Target, EAL domain-containing protein: MYRYFIQPIFNKYKGSLVGYEMLIREYVNGHWRLPQCFSAIPKQVQSELLVTVAQKLSRKIGFVYFNLTWEQFLDNEFAQILIKTQKEISPVTLVIEIIEEPVQSNYSFEQIIQQFNFYRQHGALITLDDVGTGINTLENIQGFLPYIFGLKFPLQNFRAEGRQEQIITELATWKKIADTNNISLVVEGVENEADDQFLDNLEISYRQGYHYGKPRLFE

Starting nanobody, numbered sequentially along the chain: QVQLVESGGGLVQPGGSLRLSCAASGFTIRYLAMGWFRQDPGKEREFVAALSPYDGETAYADSVKGRFTISRDNAKNTLYLQMNNPKPEDTAVYYCARAKSIDYFARGSFRNYWGQGTQVTVSS

Predicted starting complex, target first:
């Protein structure tokens, strides 16, 4: 049996809940745990669970964030299921968060942009994860900026890579990119009050991390 | 550059114990989720155990819960798997992995951050 754990995304300055990231768990032997194989979870099951959560939360939040790999994002069967999901959960908006990984080499830029437009034409929005670290550098993703809704900036990745001293400069750069392109910027990995205060100096509205709440079972 | 090097594998008898190590370089393990996976030849890798960043909350596969213990030494930048009472079905190549959070181990978004593996063989 599968259900979502949910982790809040908060607007610091409005003091309001923006939405939740959907984090799937499996119930086994009286306990919730990580699924053994995420790719083995049926697409229809994932859609039905999204509808369940969004319908119960529909007057409290604007967005539910749902994670896809690039392969899943470019899978037309999954896209058809998810646009139907978006129709069922309206006025809640499905935000597709594309997990950082290499795009399969057999897809052209044009095919990827067509898929961005397909989701947006049906009311779903797209966010790219993990900007500024790994492969989601500005050089690699700048061509996507006109077609996406949001970006996520990962404090924890910079810290793990020993780039703590670069966080202020990198975040200011990505904030300017987001503002210039009318893109939502979520800063994730906000673990404590010191992180929260540092982000105030950069006027970061949307925040996620243990400071705002750990993932918990949606009841 | 990011490297994960597993060690401590080998032959162990049922009911014995074995401790696996994963030495990390190029990053600080305290800030990331760390995990152990295992793989039989010709099968997909399966989850064994994970440890969340900072607070160290743990998650285990049912098949190993109560027998295996995941831990880390932040000063040595090293992850461990203590394997107590191993069974023949625990025979596999064991891999260390990192991810942004333990939830990402379920999504496969950690696949670029694997070690080379260490063989564990549980004799009958």
């Amino acid at each position: 049996m599968y259900r979502y754990f949910i982790q809040p995304i908060f607007n610091k300055y409005k003091g309001s809940l923006v939405g939740y990231e959907m984090l799937i768990r499996e119930y086994v032997n009286g306990h919730w745990r990580l699924p053994q194989c995420f790719s083995a979870i049926p697409k229809q099951v994932q859609s039905e669970l999204l509808v369940t959560v969004a319908q119960k939360l529909s007057r409290k939040i604007g967005f539910v964030y749902f994670n896809l790999t690039w392969e899943q994002f470019l899978d037309n069967e999954f896209a058809q299921i998810l646009i139907k999901t978006q129709k069922e959960i309206s006025p809640v908006t499905l935000v597709i968060e594309i997990i950082e990984e290499p795009v399969q080499s057999n897809y052209s830029f044009e095919q990827i942009i067509q898929q961005f437009n397909f989701y947006r034409q049906h009311g779903a929005l797209i966010t790219l994860d993990d900007v500024g670290t790994g492969i989601n550098t500005l050089e690699n993703i700048q061509g996507f900026l006109p077609y996406i809704f949001g970006l996520k900036f990962p404090l924890q990745n910079f810290r793990a890579e020993g780039r703590q001293e670069q966080i202020i400069t990198e975040l200011a750069t990505w904030k300017k990119i987001a503002d210039t392109n009318n893109i939502s910027l979520v800063v994730e990995g906000v673990e404590n009050e010191a992180d929260d205060q540092f982000l105030d100096n950069l006027e970061i509205s949307y925040r996620q991390g243990y400071h705002y709440g750990k993932p918990r079972l949606f009841e | 550059q990011v490297q994960l090097v597993e060690s401590g594998g080998g032959l162990v008898q049922p009911g014995g114990s074995l401790r696996l190590s994963c030495a990390a370089s190029g990053f600080t393990i305290r800030y990331l989720a760390m995990g152990w996976f295992r793989q039989d030849p010709g099968k997909e890798r399966e989850f064994v155990a994970a440890l969340s960043p900072y607070d160290g909350e743990t998650a285990y596969a049912d098949s190993v819960k109560g027998r295996f213990t995941i831990s880390r030494d932040n000063a040595k930048n090293t992850l461990y798997l203590q394997m107590n009472n191993p069974k023949p079905e625990d025979t596999a190549v064991y891999y260390c992995a990192r991810a942004k959070s333990i939830d990402y181990f379920a999504r496969g978004s950690f696949r670029n951050y694997w070690g080379q593996g260490t063989q564990v063989t549980v004799s009958s």

Every structure and binding outcome described here is computed, not measured.

## Mutant 1: E57Y

E57Y is predicted to render the binder less potent than the starting design. In CDR2, E57 forms a salt bridge with target K214, which a neutral tyrosine cannot reproduce. The mutant cannot be placed reliably on the target, so the lost charge pair is only a plausible cause. The starting design remains the running best.

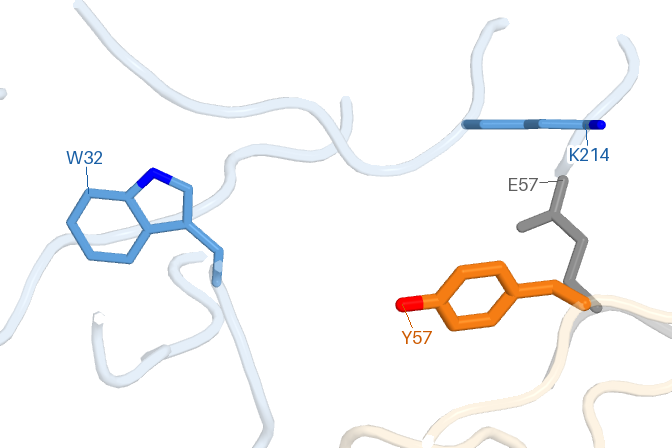
E57Y near target W32 and K214, with the old side chain gray, the new one orange and target residues blue. Each close-up shows one of several predicted models, with close polar atoms joined by dashes; only those that persist from model to model count as bonds in the text.

## Mutant 2: A59W, Y104R, G108R

Swapped into the running best, A59W, Y104R and G108R boost predicted binding, and all three are carried forward. In CDR2, A59 only grazes target L34, whereas tryptophan packs against target R25. In CDR3, R104 retains the tyrosine's contact with target I99 and replaces its hydrogen bond to D129 with salt bridges to D129 and D130. R108 pairs with target E101, where glycine had no stable partner. Positive charge appears to suit this acidic surface, although the individual contributions are not separated.

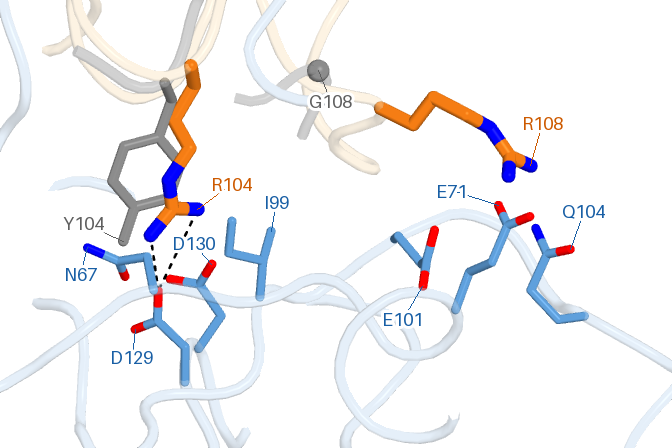
Y104R and G108R among target I99, E101, D129 and D130.

## Mutant 3: Y31W, R108G

As a result of Y31W and R108G, predicted affinity roughly holds. In CDR1, tryptophan still lies against target R159 and A160 but lacks the backbone hydrogen bond to Q156. Glycine gives up the salt bridge to target E101. New bridges from binder R98 and R104 to target E161 and E21, respectively, may compensate. Neither edit is kept.

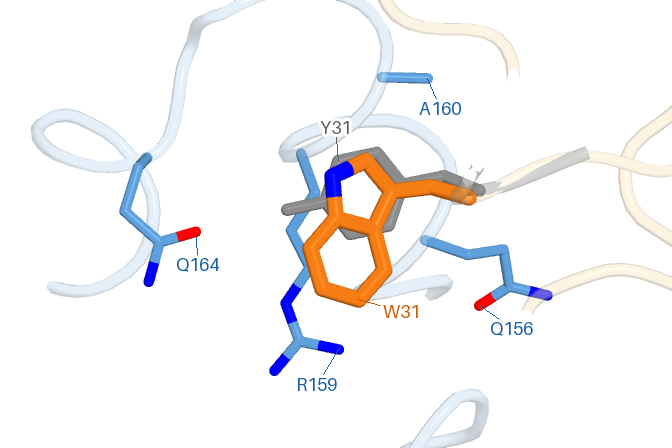
Y31W beside target Q156, R159 and A160.

## Mutant 4: Y54S, D103L

For Y54S with D103L, the predicted outcome is a large loss of affinity, and no reliable pose emerges. In the running best, Y54 in CDR2 contacts target Q156, E191 and Y210, while D103 in CDR3 touches target L23 and pairs with R25. Serine removes an aromatic surface and leucine removes a charge; either could be responsible. Both are discarded.

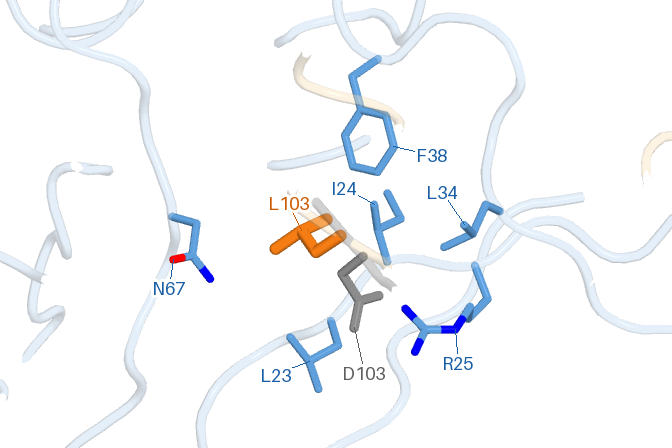
D103L near target L23, R25 and L34.

## Mutant 5: F27G, S109H

With F27G and S109H, modelled binding is weakened relative to the running best, which stands. Both positions touch the target only lightly before and after, but binder T28 and Y31 lose their contacts with target A160. Replacing phenylalanine with flexible glycine may loosen CDR1, though the histidine in CDR3 could also contribute.

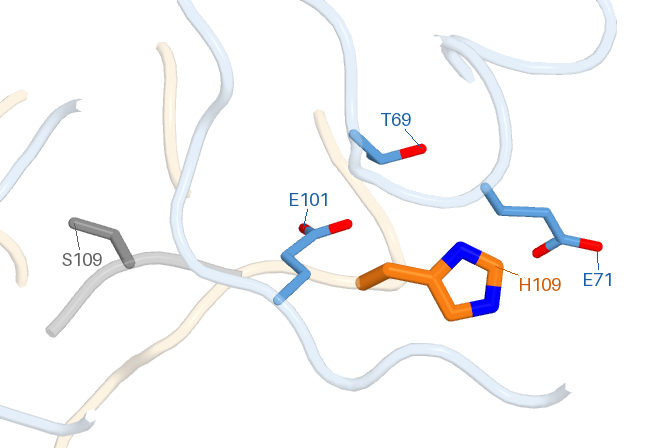
S109H near target T69, E71 and E101, with the old binder overlaid on the new pose.

## Mutant 6: F27Y, T28A

The computed reading of F27Y with T28A is a loss in affinity. Tyrosine packs against target A160, which phenylalanine only brushed, and alanine preserves the backbone hydrogen bond to that residue. These CDR1 contacts do not explain the loss. Neither edit is retained.

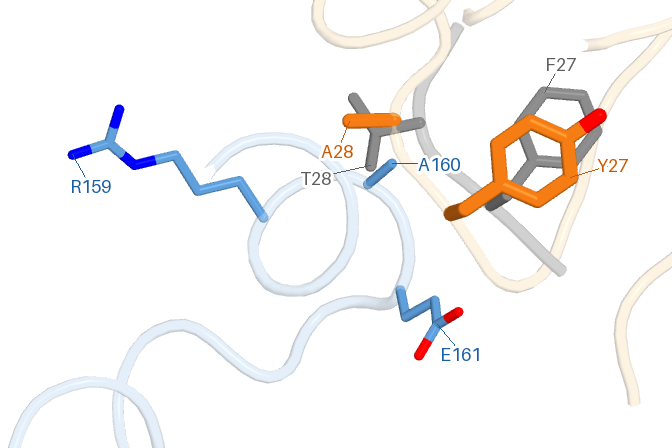
F27Y and T28A beside target R159, A160 and E161.

## Mutant 7: S101N, S109L

S101N and S109L render the binder more potent in the prediction, and both CDR3 edits join the running best. Position 101 has no persistent target contact with either side chain. S109 skims target residues I99 to P102, and leucine skims only P102. Nearby, binder R108 gains packing against target E101, while binder R111 loses its salt bridge to target E100. The benefit may be indirect, through loop shape, and cannot be assigned to either edit.

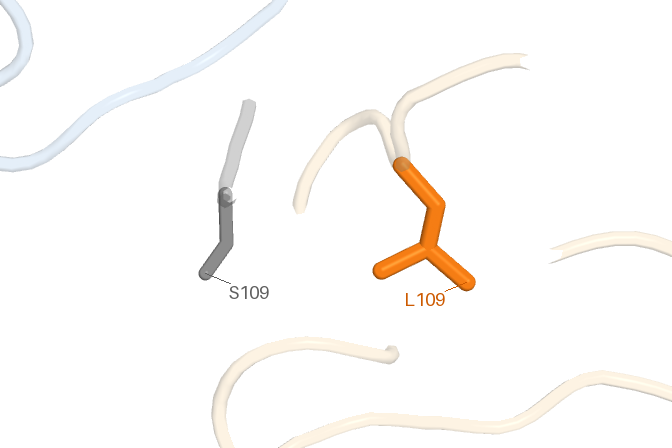
S109L, with the old binder overlaid on the new pose and no target residue close enough to draw.

## Mutant 8: L109E

Introduced into the running best, L109E impairs predicted binding and is dropped. Leucine's light contact with target P102 gives way to packing against T69, with the new carboxylate close to target E101. Repulsion between like charges is a likely cause, and binder R108 and F110 also lose packing along this target loop.

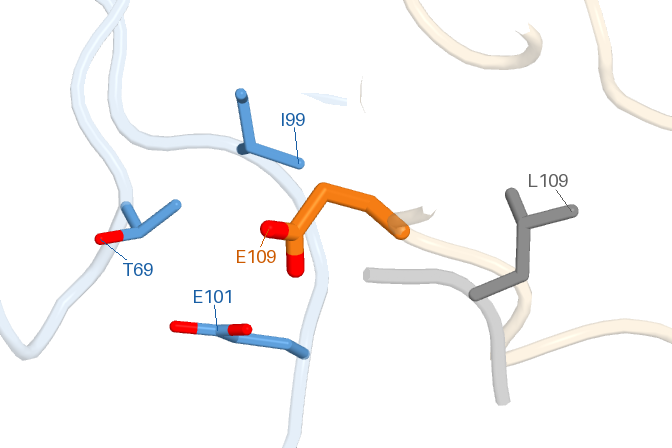
L109E near target T69, I99 and E101, with the old binder overlaid on the new pose.

## Mutant 9: W59E, R108W

As a result of W59E and R108W, predicted affinity decreases sharply. Glutamate trades broad packing against target R25, W32, R33 and L34 for a salt bridge to R25 and a hydrogen bond to the L34 backbone. W108 merely grazes target E101, giving up arginine's salt bridges to E71 and E101. The pose shifts, and the new polar contacts apparently cannot offset the combined losses. Both edits are rejected.

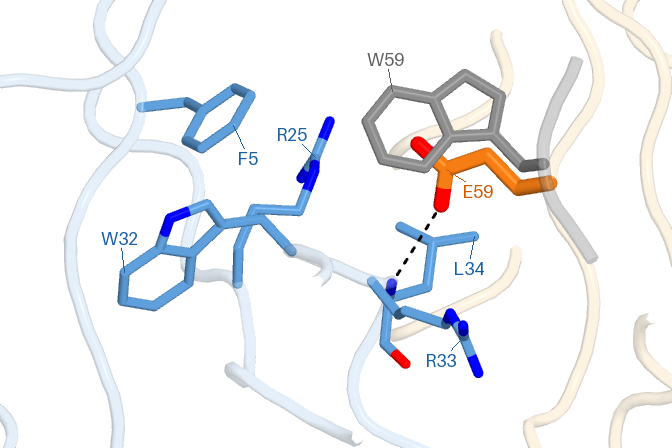
W59E among target R25, W32, R33 and L34.

## Mutant 10: F27Y, R108N

For F27Y with R108N, the predicted outcome is a loss of affinity, so neither is kept. Y27 again rests against target A160. The short, neutral asparagine loses arginine's contacts with target E71, E101 and P102. That may matter, but F27Y also appears in weakened mutant 6, and mutant 3 tolerates losing R108.

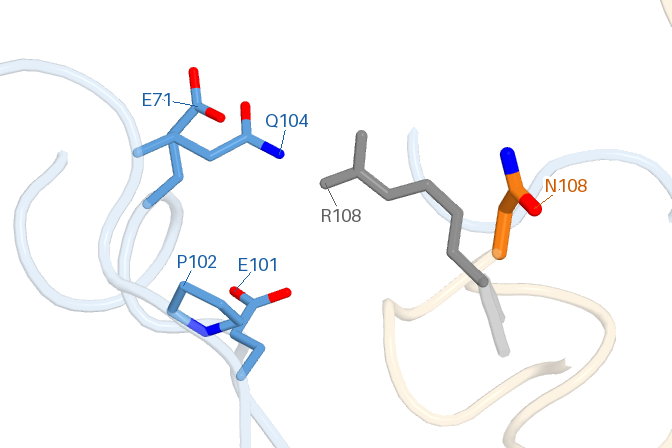
R108N near target E71, E101 and P102.

## Mutant 11: W59E, L109W

With W59E and L109W, modelled binding is greatly weakened relative to the running best, and both are discarded. Of tryptophan's four target partners, E59 retains only L34. W109 loses leucine's light touch on target P102, and the binder shifts. Both mutants carrying W59E fare very poorly, although neither isolates it.

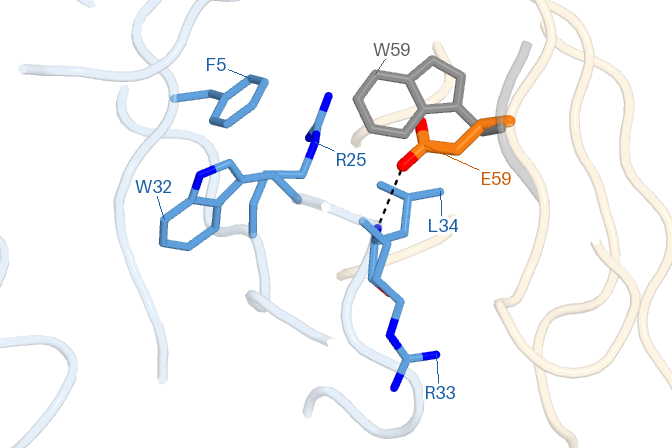
W59E beside target R25, W32, R33 and L34.

## Mutant 12: R107S

The computed reading of R107S is a loss in affinity, so arginine stays. This CDR3 residue lies against target F38 and I99 and hydrogen-bonds to Q72 and the N67 backbone. Serine only brushes F38 and I99, and binder R108 and F110 lose packing too. The site seems to use both arginine's long stem and its polar tip.

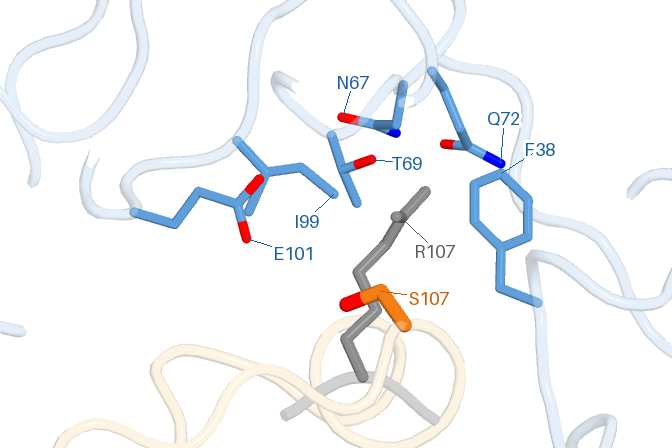
R107S among target F38, N67, Q72 and I99.

## Mutant 13: R104K

R104K is predicted to render the binder far less potent and is not kept. Lysine preserves the contacts with target I99 and D129 but loses the salt bridge to D130. Binder R107 also loses its hydrogen bond to target Q72. Charge alone appears insufficient: arginine's broad guanidinium group can span two carboxylates more readily than lysine's single amine.

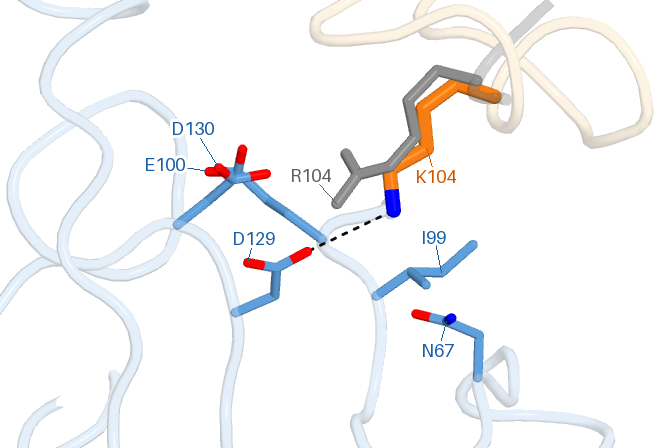
R104K beside target I99, D129 and D130.

## Mutant 14: L109F

Swapped into the running best, L109F severely impairs predicted binding, so leucine is retained. A slight contact with target P102 becomes a slight contact with E101, and binder F110 loses packing against target E100. These small changes do not account for so large a loss; an aromatic ring may fit the loop poorly.

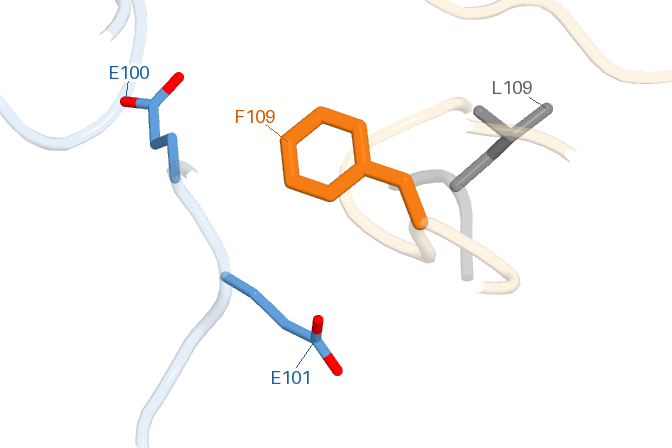
L109F near target E100 and E101.

## Mutant 15: R30E

As a result of R30E, predicted affinity increases, and the edit joins the running best. Neither side chain at this CDR1 position makes a lasting target contact, and binder Y31 loses packing against target R159. The contacts do not explain why reversing the charge helps.

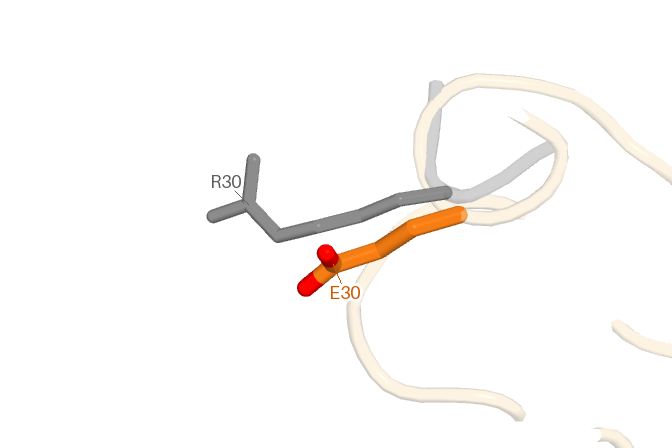
R30E, with no target residue close enough to draw.

## Mutant 16: W59Y

For W59Y, the predicted outcome is a loss of affinity, and tryptophan stays. Tryptophan covers target R25, W32 and R33, whereas tyrosine only grazes L34. Binder framework residue F47 also loses its packing against target L34. The larger indole surface, beyond aromatic character alone, seems to matter here.

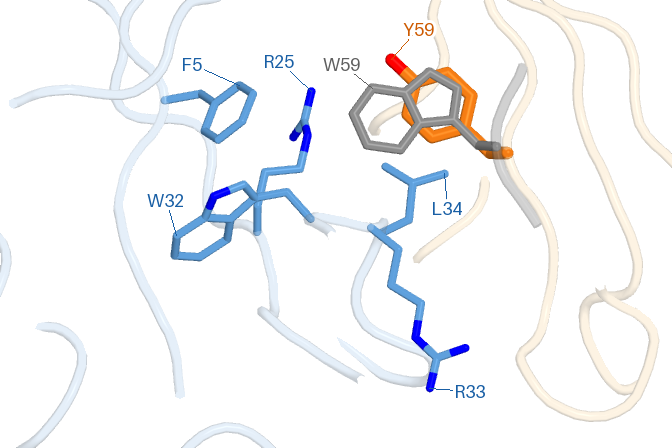
W59Y among target R25, W32, R33 and L34.

## Mutant 17: P53H

With P53H, modelled binding is greatly weakened relative to the running best, and the edit is rejected. In CDR2, proline lightly touches target Q156 and Y210, while histidine packs against and hydrogen-bonds to target E191. However, the pose shifts, and binder V2, L32 and D55 lose contacts even as T28 and Y31 gain others. Proline's compact, rigid ring may support a more favorable loop arrangement.

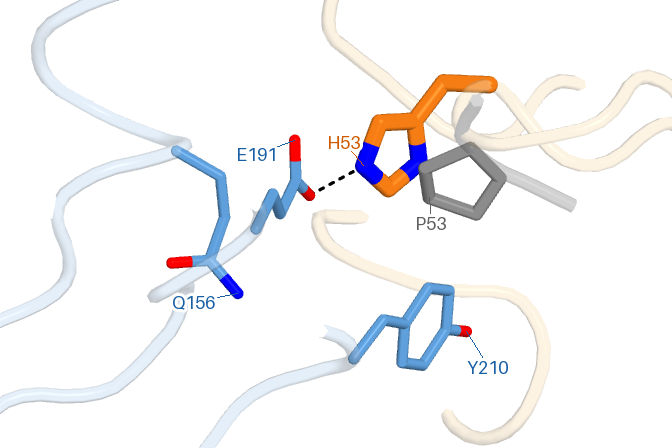
P53H near target Q156, E191 and Y210.

## Final design and target preferences

The best design comes from mutant 15 and carries R30E, A59W, S101N, Y104R, G108R and S109L. It is predicted to bind far better than the starting nanobody, with a confidently modelled interface.

Final sequence: QVQLVESGGGLVQPGGSLRLSCAASGFTIEYLAMGWFRQDPGKEREFVAALSPYDGETWYADSVKGRFTISRDNAKNTLYLQMNNPKPEDTAVYYCARAKNIDRFARRLFRNYWGQGTQVTVSS

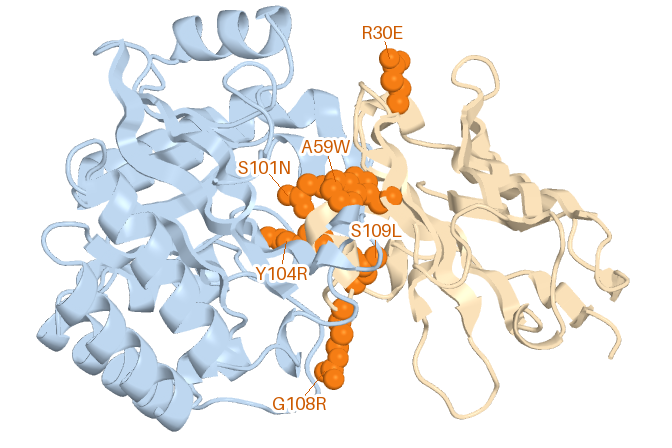
The final complex, with the target pale blue, the binder pale orange and side chains that differ from the start as orange spheres.

The predictions favor a CDR3 that brings positive charge to the target's acidic cluster. Binder K100 pairs with target D129, D130 and E188, and arginine at 104 bridges both aspartates. Binder R107 adds packing and hydrogen bonds, while D103 pairs with target R25. Binder R108 and F110 lie along the target loop from E100 to P102, although the need for arginine at 108 is less certain.

Elsewhere on the binder, they favor tryptophan at 59 against target R25, W32 and R33, proline at 53, and a CDR1 seated against target Q156, R159 and A160. Y54 and the acidic D55 and E57 are retained in CDR2. Leucine at 109 and glutamate at 30 are preferred despite little or no direct contact.

The predictions argue against lysine at 104, serine at 107, tyrosine at 57, smaller side chains at 59, and acidic or aromatic ones at 109. They also disfavor histidine at 53, whose added hydrogen bond comes with a displaced pose.